User: The target is rat fatty acid-binding protein 12: MVDQLQGTWKSVSCENFENYMKELGAGRAIRKLGCLARPVVTISTDGDRITIKTKSIFKNKEISFKLGEEFEEITPGGRKSKSTVVLDNDSLVQVQDWDGKEATIRRRLVDGKMVVESAVNNVTCTRTYQRV

The starting design is a 94-residue minibinder: ESPIEKFRRIARDFRRDIKRAGGSDEEIDRAIIRFIERYIDLIENDPVTPRERRIISRMLFGELLRDDGVKDPEKGEKEALFLLGSSDSSSENQ

Computed backbone of the complex, before any changes:
């Protein structure tokens, strides 16, 4: 399952991203910036460790984790976000908690494309990635 | 002309476009989109050093956050980068 998500992926579309960002508290211009970005994501595995690298016009980012093991990141305000990633029916599901908020990010393969559904407070956005 | 000076000109054009929009939501959106597209073009097509890129990024976020009542522009930039990374593309950590 994770093997099918391995590779390098380029964002080709997003749906409802502005409303998702608004729910997160992002201002108008920042929401537009996010909609125009076309990040490149590389997913790889080494044994039971999964690495996700993201390249965007703003920054490069890398996370590395094992399924079922919580990991932390320090937010800009010095607080912690916590994530756990599991497999659920061919979906790679991340639950991220920070600052009293919870986001769910589901990654799955659909007809050769990586479809990523992100949700917070019942507001869902979808990004679709094409293999490159 | 350096990438920083080129971006200063792009930012001045943006401020002018916002003034000309006169509160029209459609014209404001168009101005924001054009500003961001010119930023993307600059970063992708000009030889921009890592130092210049950091300066331009600070200027970009300064302009984008101006109307949000942000008290601390540096903190506002960090928050924006975190929110932009909270979708599937990435989580902000650095």
């Amino acid at each position: 399952m994770v093997d099918q998500l391995q590779g390098t992926w380029k964002s080709v579309s997003c749906e409802n991203f502005e409303n998702y960002m608004k729910e997160l508290g992002a201002g108008r211009a920042i929401r537009k910036l996010g909609c125009l970005a076309r990040p490149v994501v590389t997913i790889s595995t080494d044994g039971d460790r999964i690495t996700i690298k993201t390249k965007s016009i703003f920054k490069n980012k890398e996370i590395s984790f094992k399924l079922g093991e919580e990991f932390e990141e320090i937010t800009p305000g010095g607080r912690k976000s916590k994530s756990t990633v599991v497999l659920d029916n061919d979906s790679l599901v991340q639950v991220q908690d920070w600052d009293g908020k919870e986001a769910t990010i589901r990654r799955r393969l659909v007809d050769g494309k990586m479809v990523v559904e992100s949700a917070v407070n019942n507001v869902t956005c979808t990004r679709t990635y094409q293999r490159v | 002309e350096s990438p920083i000076e080129k971006f200063r000109r792009i930012a001045r054009d943006f401020r002018r476009d916002i003034k000309r929009a006169g509160g029209s939501d459609e014209e404001i959106d168009r101005a924001i989109i054009r500003f961001i597209e010119r930023y993307i073009d600059l970063i992708e097509n000009d030889p921009v050093t890592p130092r210049e890129r950091r300066i331009i990024s600070r200027m970009l976020f300064g302009e984008l956050l101006r109307d949000d009542g942000v008290k601390d522009p540096e903190k506002g930039e960090k928050e924006a980068l975190f929110l932009l990374g909270s979708s599937d593309s990435s989580s902000e950590n650095q």

Where do they meet?

Advisor: Binder helices 2 and 3 cover the target's helical stretch from Arg28 to Leu36 and its Ile57–Phe58 loop. Helix 4 reaches toward target Phe17, Met21 and Trp98. Every structure and binding verdict here is computed, not measured. Each variant is compared with the incumbent, the best design so far.

User: Binder Leu83, in helix 4, touches target Leu24 and Ala26. Does L83F weaken or strengthen binding?

Advisor: It greatly weakens predicted binding. The ring adds target Met21 and Ile30, but binder Leu84 loses Met21 and binder Leu64 loses Ile30, suggesting that the extra bulk displaces neighbours.

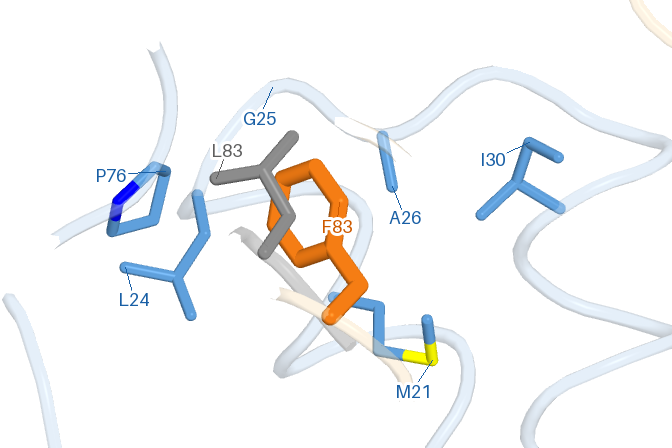
L83F, with the old side chain gray, the new one orange, and target residues including Met21, Leu24 and Ile30 blue. Here and below, any dashes link polar atoms that lie close in one sampled model; the text counts only contacts that most of the models share.

User: Binder Asp29 in helix 2 forms salt bridges with target Arg28 and Lys32; Leu64 in helix 3 meets target Ala29, Ile30 and Leu33. How would D29W/L64F change engagement?

Advisor: It sharply weakens modelled engagement. No reliable pose emerges, so contacts cannot explain the loss.

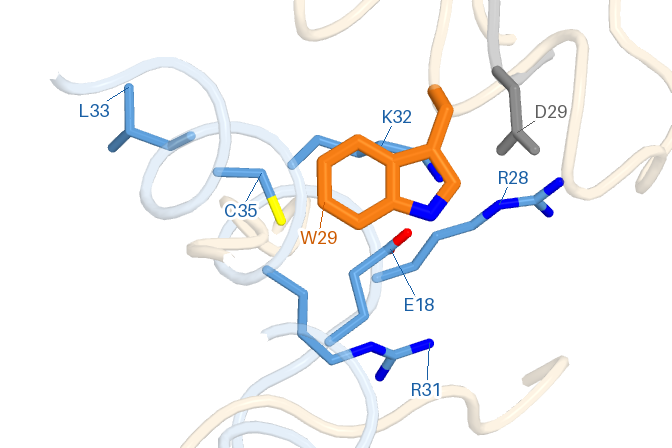
D29W laid onto the earlier pose, near target Arg28 and Lys32.

User: D29E/I40A changes that same aspartate and binder Ile40, which touches target Ile57. Keep or toss, binding-wise?

Advisor: Either. Predicted binding is about the same, so the incumbent stays. Binder Glu29 keeps the bridge to target Lys32, though it nears the like-charged target Glu18, and Ala40 only grazes Ile57. Retaining an acid may be enough here.

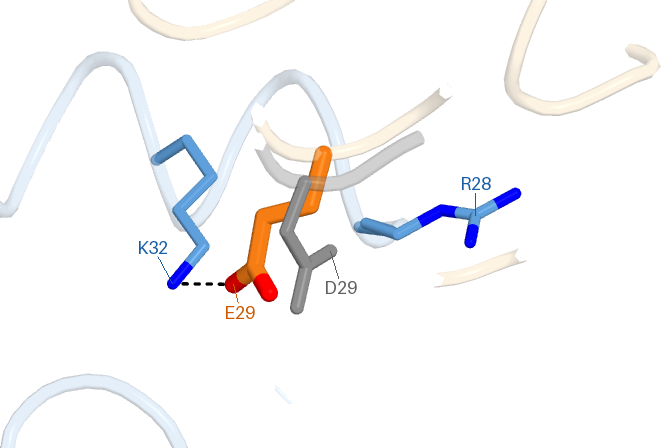
D29E beside target Arg28 and Lys32.

User: Binder Leu83 rests on target Leu24 and Ala26, while the terminal Gln94 skims target Lys59. Tighter or looser after L83V/Q94M?

Advisor: Neither, really, in the prediction, and neither mutation is carried forward. Val83 meets target Met21 and Leu24, and Met94 settles against Lys59. Position 83 seems to accept a smaller hydrophobe more readily than a ring.

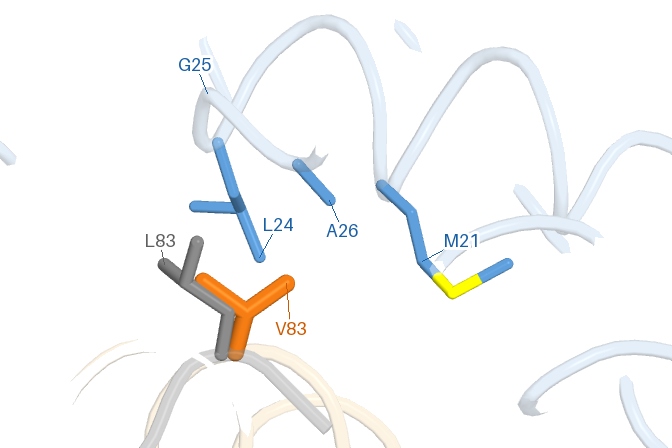
L83V near target Met21, Leu24 and Ala26.

User: Binder Phe61 contacts target Ile30, Leu33 and Phe58; binder Phe82 contacts target Thr75, Pro76 and Trp98. Relative to the incumbent, is F61Y/F82E tighter or looser?

Advisor: Much looser, as modelled. The pose moves, Tyr61 loses Phe58, and Glu82 retains only Thr75. Both mutations add polarity to largely nonpolar contacts, so either could be responsible.

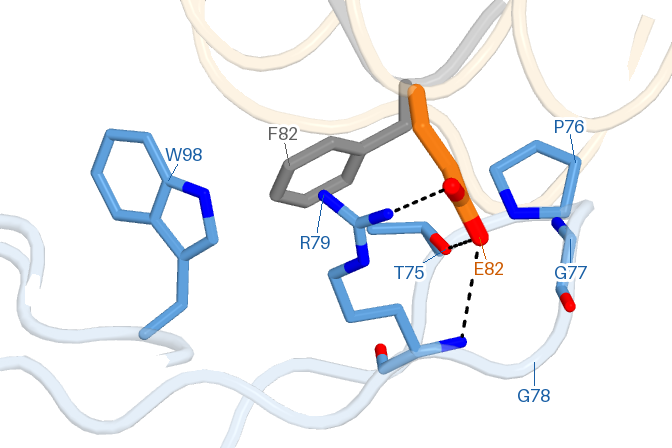
F82E with target Thr75, Pro76 and Trp98.

User: Binder Ile36 lies against target Lys32, Leu33 and Leu36; Glu92, in the binder's tail, brushes target Lys61 and Pro76, among others. True or false: I36N/E92Y would cost some binding.

Advisor: True, the predicted loss is large. Tyr92 rests on Pro76, but Asn36 loses Lys32, the binder shifts, and its Phe61 and Leu64 leave target Leu33. A polar amide probably suits this hydrophobic patch poorly.

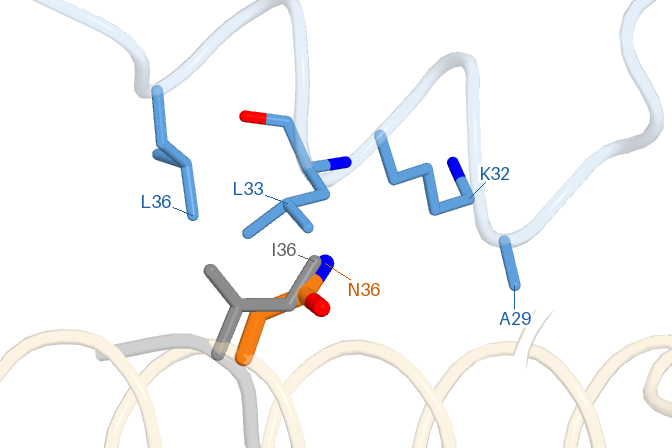
I36N beside target Lys32, Leu33 and Leu36.

User: Binder Ile28 leans on target Arg28, and binder Phe82 on the Thr75, Pro76 and Trp98 patch. Does I28E/F82L weaken or strengthen binding?

Advisor: It weakens computed binding. Glu28 gains a salt bridge to Arg28, but Leu82 trades that whole patch for target Gly78. Losing the aromatic packing may outweigh the new charge pair.

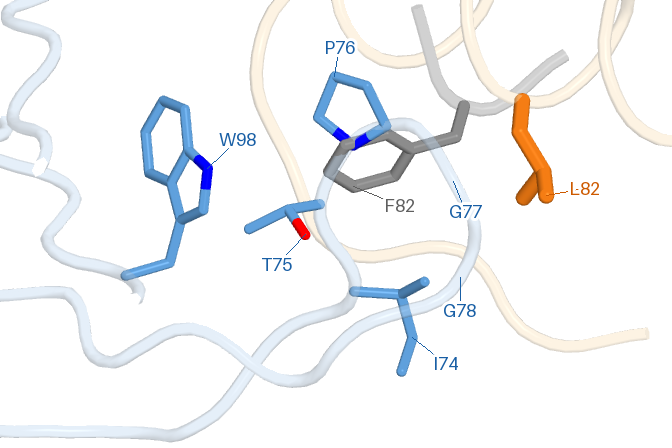
F82L near target Thr75, Gly78 and Trp98.

User: Binder Tyr39 touches target Ile57 and hydrogen-bonds to its backbone; binder Leu84 sits among target Met21, Ile30 and Phe58. How would Y39H/L84M change engagement?

Advisor: Predicted engagement falls steeply. The variant has no dependable pose, leaving the cause unresolved.

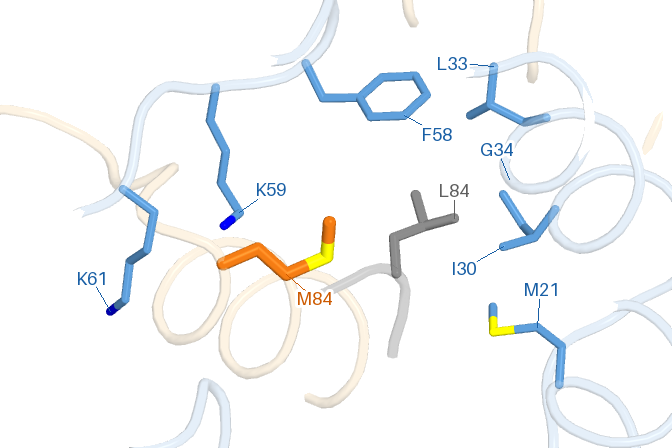
L84M laid onto the earlier pose, among target Met21, Ile30 and Phe58.

User: Binder Ile40 meets target Ile57, and binder Ser87 meets target Phe17. I40Y/S87N: keep or toss?

Advisor: Toss; predicted binding worsens. In a shifted pose, Tyr40 moves to target Ala37 and Asn87 makes only glancing contacts. Binder Tyr39 and Arg53 lose their hydrogen bonds to the Ile57 backbone, which may explain the decline.

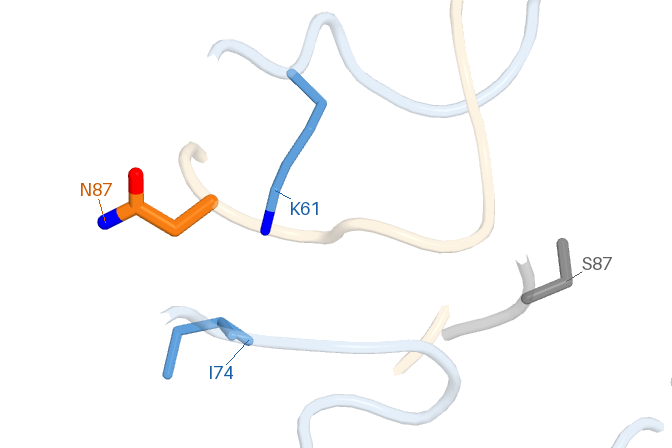
S87N near target Lys61 and Ile74, with the old binder laid onto the new pose.

User: Binder Asp68 touches target Gly27, while binder Asp88 scarcely reaches target Arg107 and Tyr129. Tighter or looser after D68F/D88E?

Advisor: Far looser, by prediction. Phe68 meets target Arg28 and Ala29, and Glu88 bonds with target Arg127 and Tyr129. However, binder Leu64 leaves target Ile30 and Leu33, perhaps sacrificing more valuable packing.

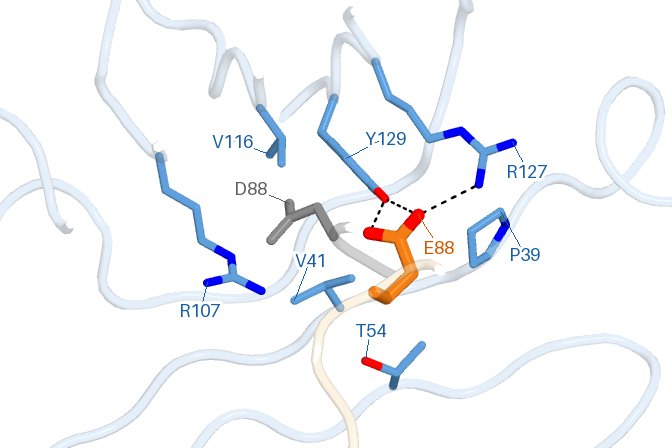
D88E with target Pro39, Arg127 and Tyr129.

User: F61Y/E92P revisits binder Phe61, on target Ile30, Leu33 and Phe58, and the binder's lightly engaged Glu92. Is this variant tighter or looser than the incumbent?

Advisor: Looser, as computed. Pro92 has no lasting contact. As in the other F61Y variant, binder Tyr61 and Leu84 both lose target Phe58. That casts suspicion on the added hydroxyl, though neither variant isolates it.

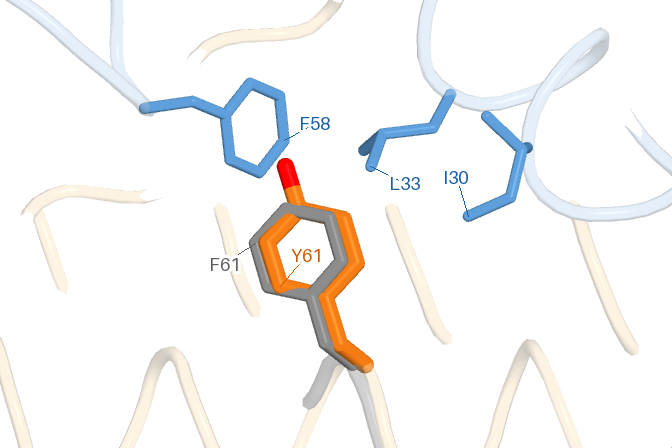
F61Y beside target Ile30, Leu33 and Phe58.

User: Binder Asp29 pairs with target Arg28 and Lys32, and binder Leu64 covers target Ala29, Ile30 and Leu33. True or false: D29H/L64I would cost some binding.

Advisor: True, predicted binding drops heavily. His29 touches Lys32 without either salt bridge, and Ile64 misses Leu33. Lost charge and altered branching could both contribute.

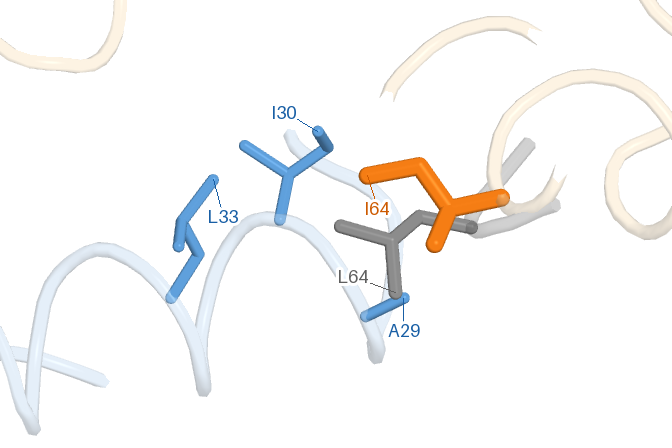
L64I with target Ala29, Ile30 and Leu33.

User: Binder Ile36 spans target Lys32, Leu33 and Leu36, and binder Asp88 skims target Arg107 and Tyr129. Does I36V/D88Y weaken or strengthen binding?

Advisor: It weakens modelled binding. Tyr88 finds target Phe17, Pro39 and Arg127, but Val36 loses Lys32, as asparagine does. Isoleucine's reach may matter, although the tyrosine could also be at fault.

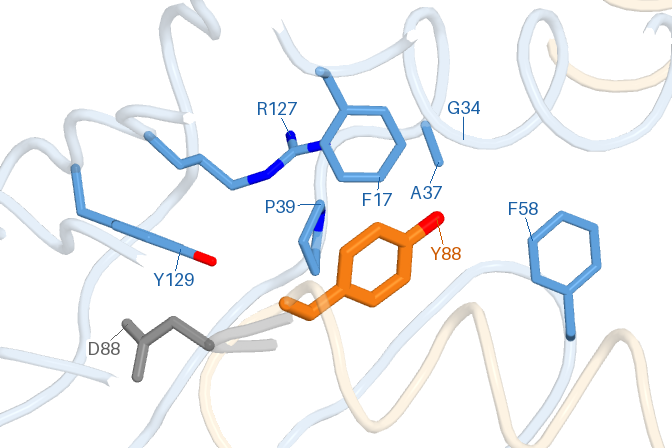
D88Y near target Phe17, Pro39 and Arg127.

User: Binder Leu81, in helix 4, rests against target Phe58. How would L81F change engagement?

Advisor: It is expected to weaken engagement. The ring keeps Phe58 and adds target Lys59, while binder Leu64 loses target Ile30. The bulk may disturb how helix 3 sits.

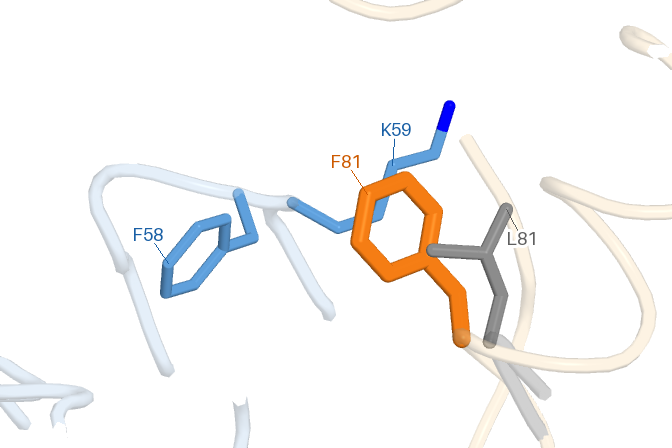
L81F beside target Phe58 and Lys59.

User: Binder Leu60, in helix 3, touches target Leu33. L60F: keep or toss?

Advisor: Toss; computed binding worsens. Phe60 adds target Phe58, but binder Tyr39 loses its hydrogen bond to target Ile57, and binder Phe61 loses target Ile30. Crowding is a plausible cause.

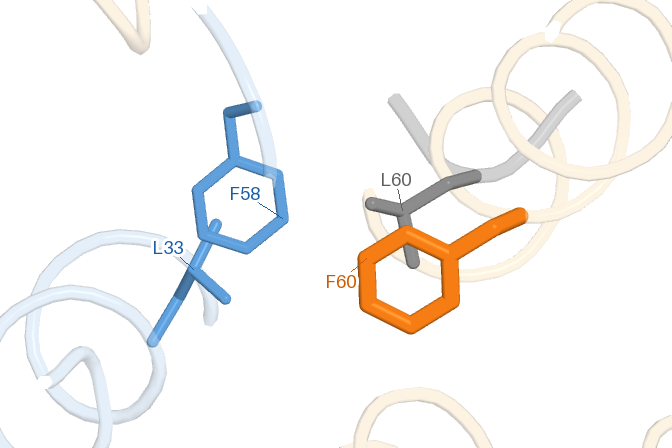
L60F with target Leu33 and Phe58.

User: Binder Asp67, also in helix 3, has no stable target contact. Tighter or looser after D67Q?

Advisor: Tighter, in the prediction, and this variant becomes the incumbent. Gln67 only grazes target Ala29, but its neighbour Asp68 now lies against target Arg28 and hydrogen-bonds to its backbone. Removing an adjacent negative charge may help Asp68 settle there.

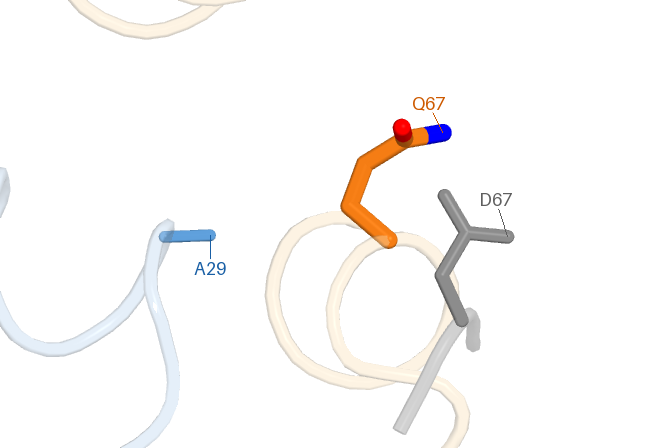
D67Q near target Ala29.

User: In this incumbent, binder Lys78 touches target Pro76, and binder Ser86 has no consistent partner. Is the K78A/S86K variant tighter or looser?

Advisor: Tighter, as modelled, so both mutations join D67Q. Ala78 barely reaches Pro76. Lys86 stretches along target Leu24, Gln96 and Trp98, hydrogen-bonds to target Ser81, and bonds through its backbone to target Tyr20. Its long chain and polar tip seem suited to this mixed pocket, though the mutations' contributions cannot be separated.

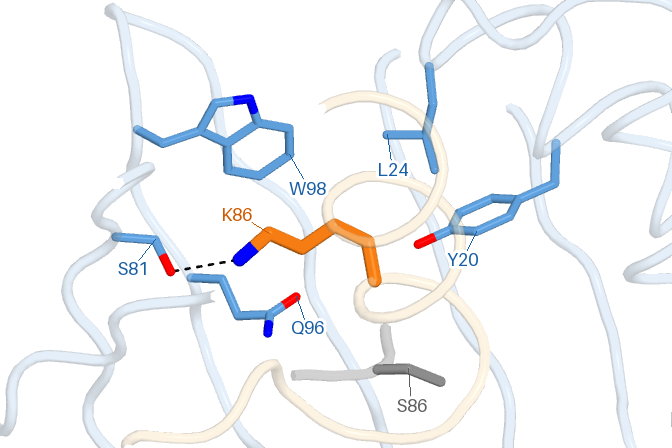
S86K among target Tyr20, Leu24, Ser81, Gln96 and Trp98, with the old binder laid onto the new pose.

User: Binder Arg53 hydrogen-bonds to the backbone of target Ile57, and binder Ala80 touches target Ile30. True or false: R53I/A80W would cost some binding.

Advisor: True, a great deal in the prediction, so the incumbent stays. Ile53 loses the hydrogen bond and Trp80 adds target Phe58. The pose moves, and binder Glu79 loses a salt bridge to target Arg79. The missing anchor, the bulky ring or both could be responsible.

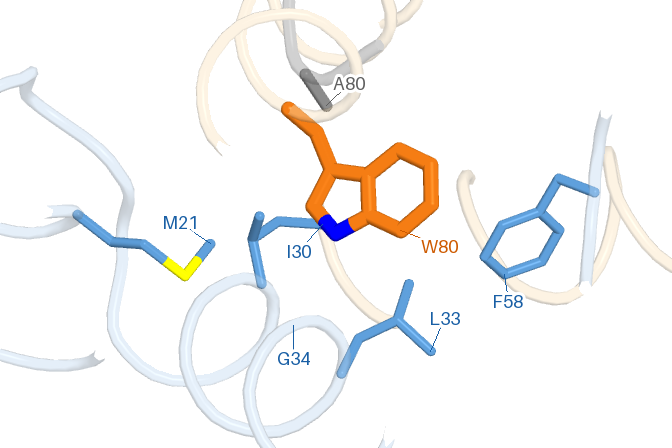
A80W near target Ile30 and Phe58.

User: Which design comes out best?

Advisor: The strongest predicted binder carries D67Q/K78A/S86K: ESPIEKFRRIARDFRRDIKRAGGSDEEIDRAIIRFIERYIDLIENDPVTPRERRIISRMLFGELLRQDGVKDPEKGEAEALFLLGKSDSSSENQ

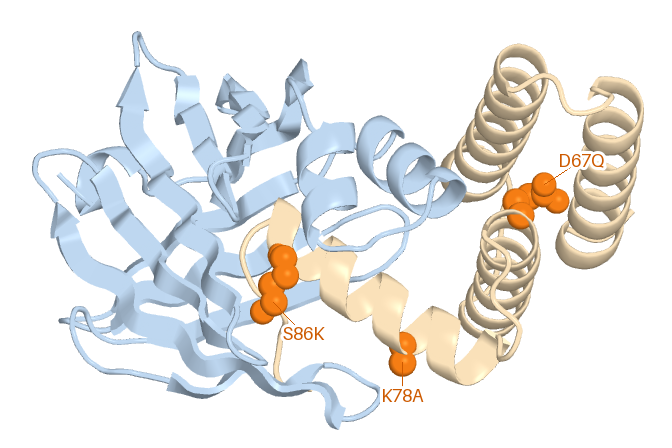
The final complex, with the target pale blue, the binder pale orange, and the side chains changed by D67Q/K78A/S86K as orange spheres.

User: What does this target want from a binder?

Advisor: The predictions favor a closely fitted hydrophobic face over target Ile30, Leu33 and Phe58, supplied by binder Ile36, Leu60, Phe61, Leu64 and Leu84. Around it they favor polar anchors: an acid at binder position 29 for target Lys32, binder Asp68 for the backbone of target Arg28 through Ile30, and binder Tyr39 and Arg53 for the backbone of target Ile57. Neutral glutamine is preferred to aspartate at binder position 67.

On helix 4, they favor an aromatic at 82 against target Trp98, a modest aliphatic side chain at 83, and lysine at 86 together with alanine at 78.

They disfavor enlarging binder Leu60, Leu81 or Leu83 to phenylalanine. Less certainly, because those mutations come in pairs, they disfavor added polarity at 36, 61 or 82 and losing the acid at 29. A new contact is often a poor trade when it loosens the existing packing around target Ile30 and Leu33.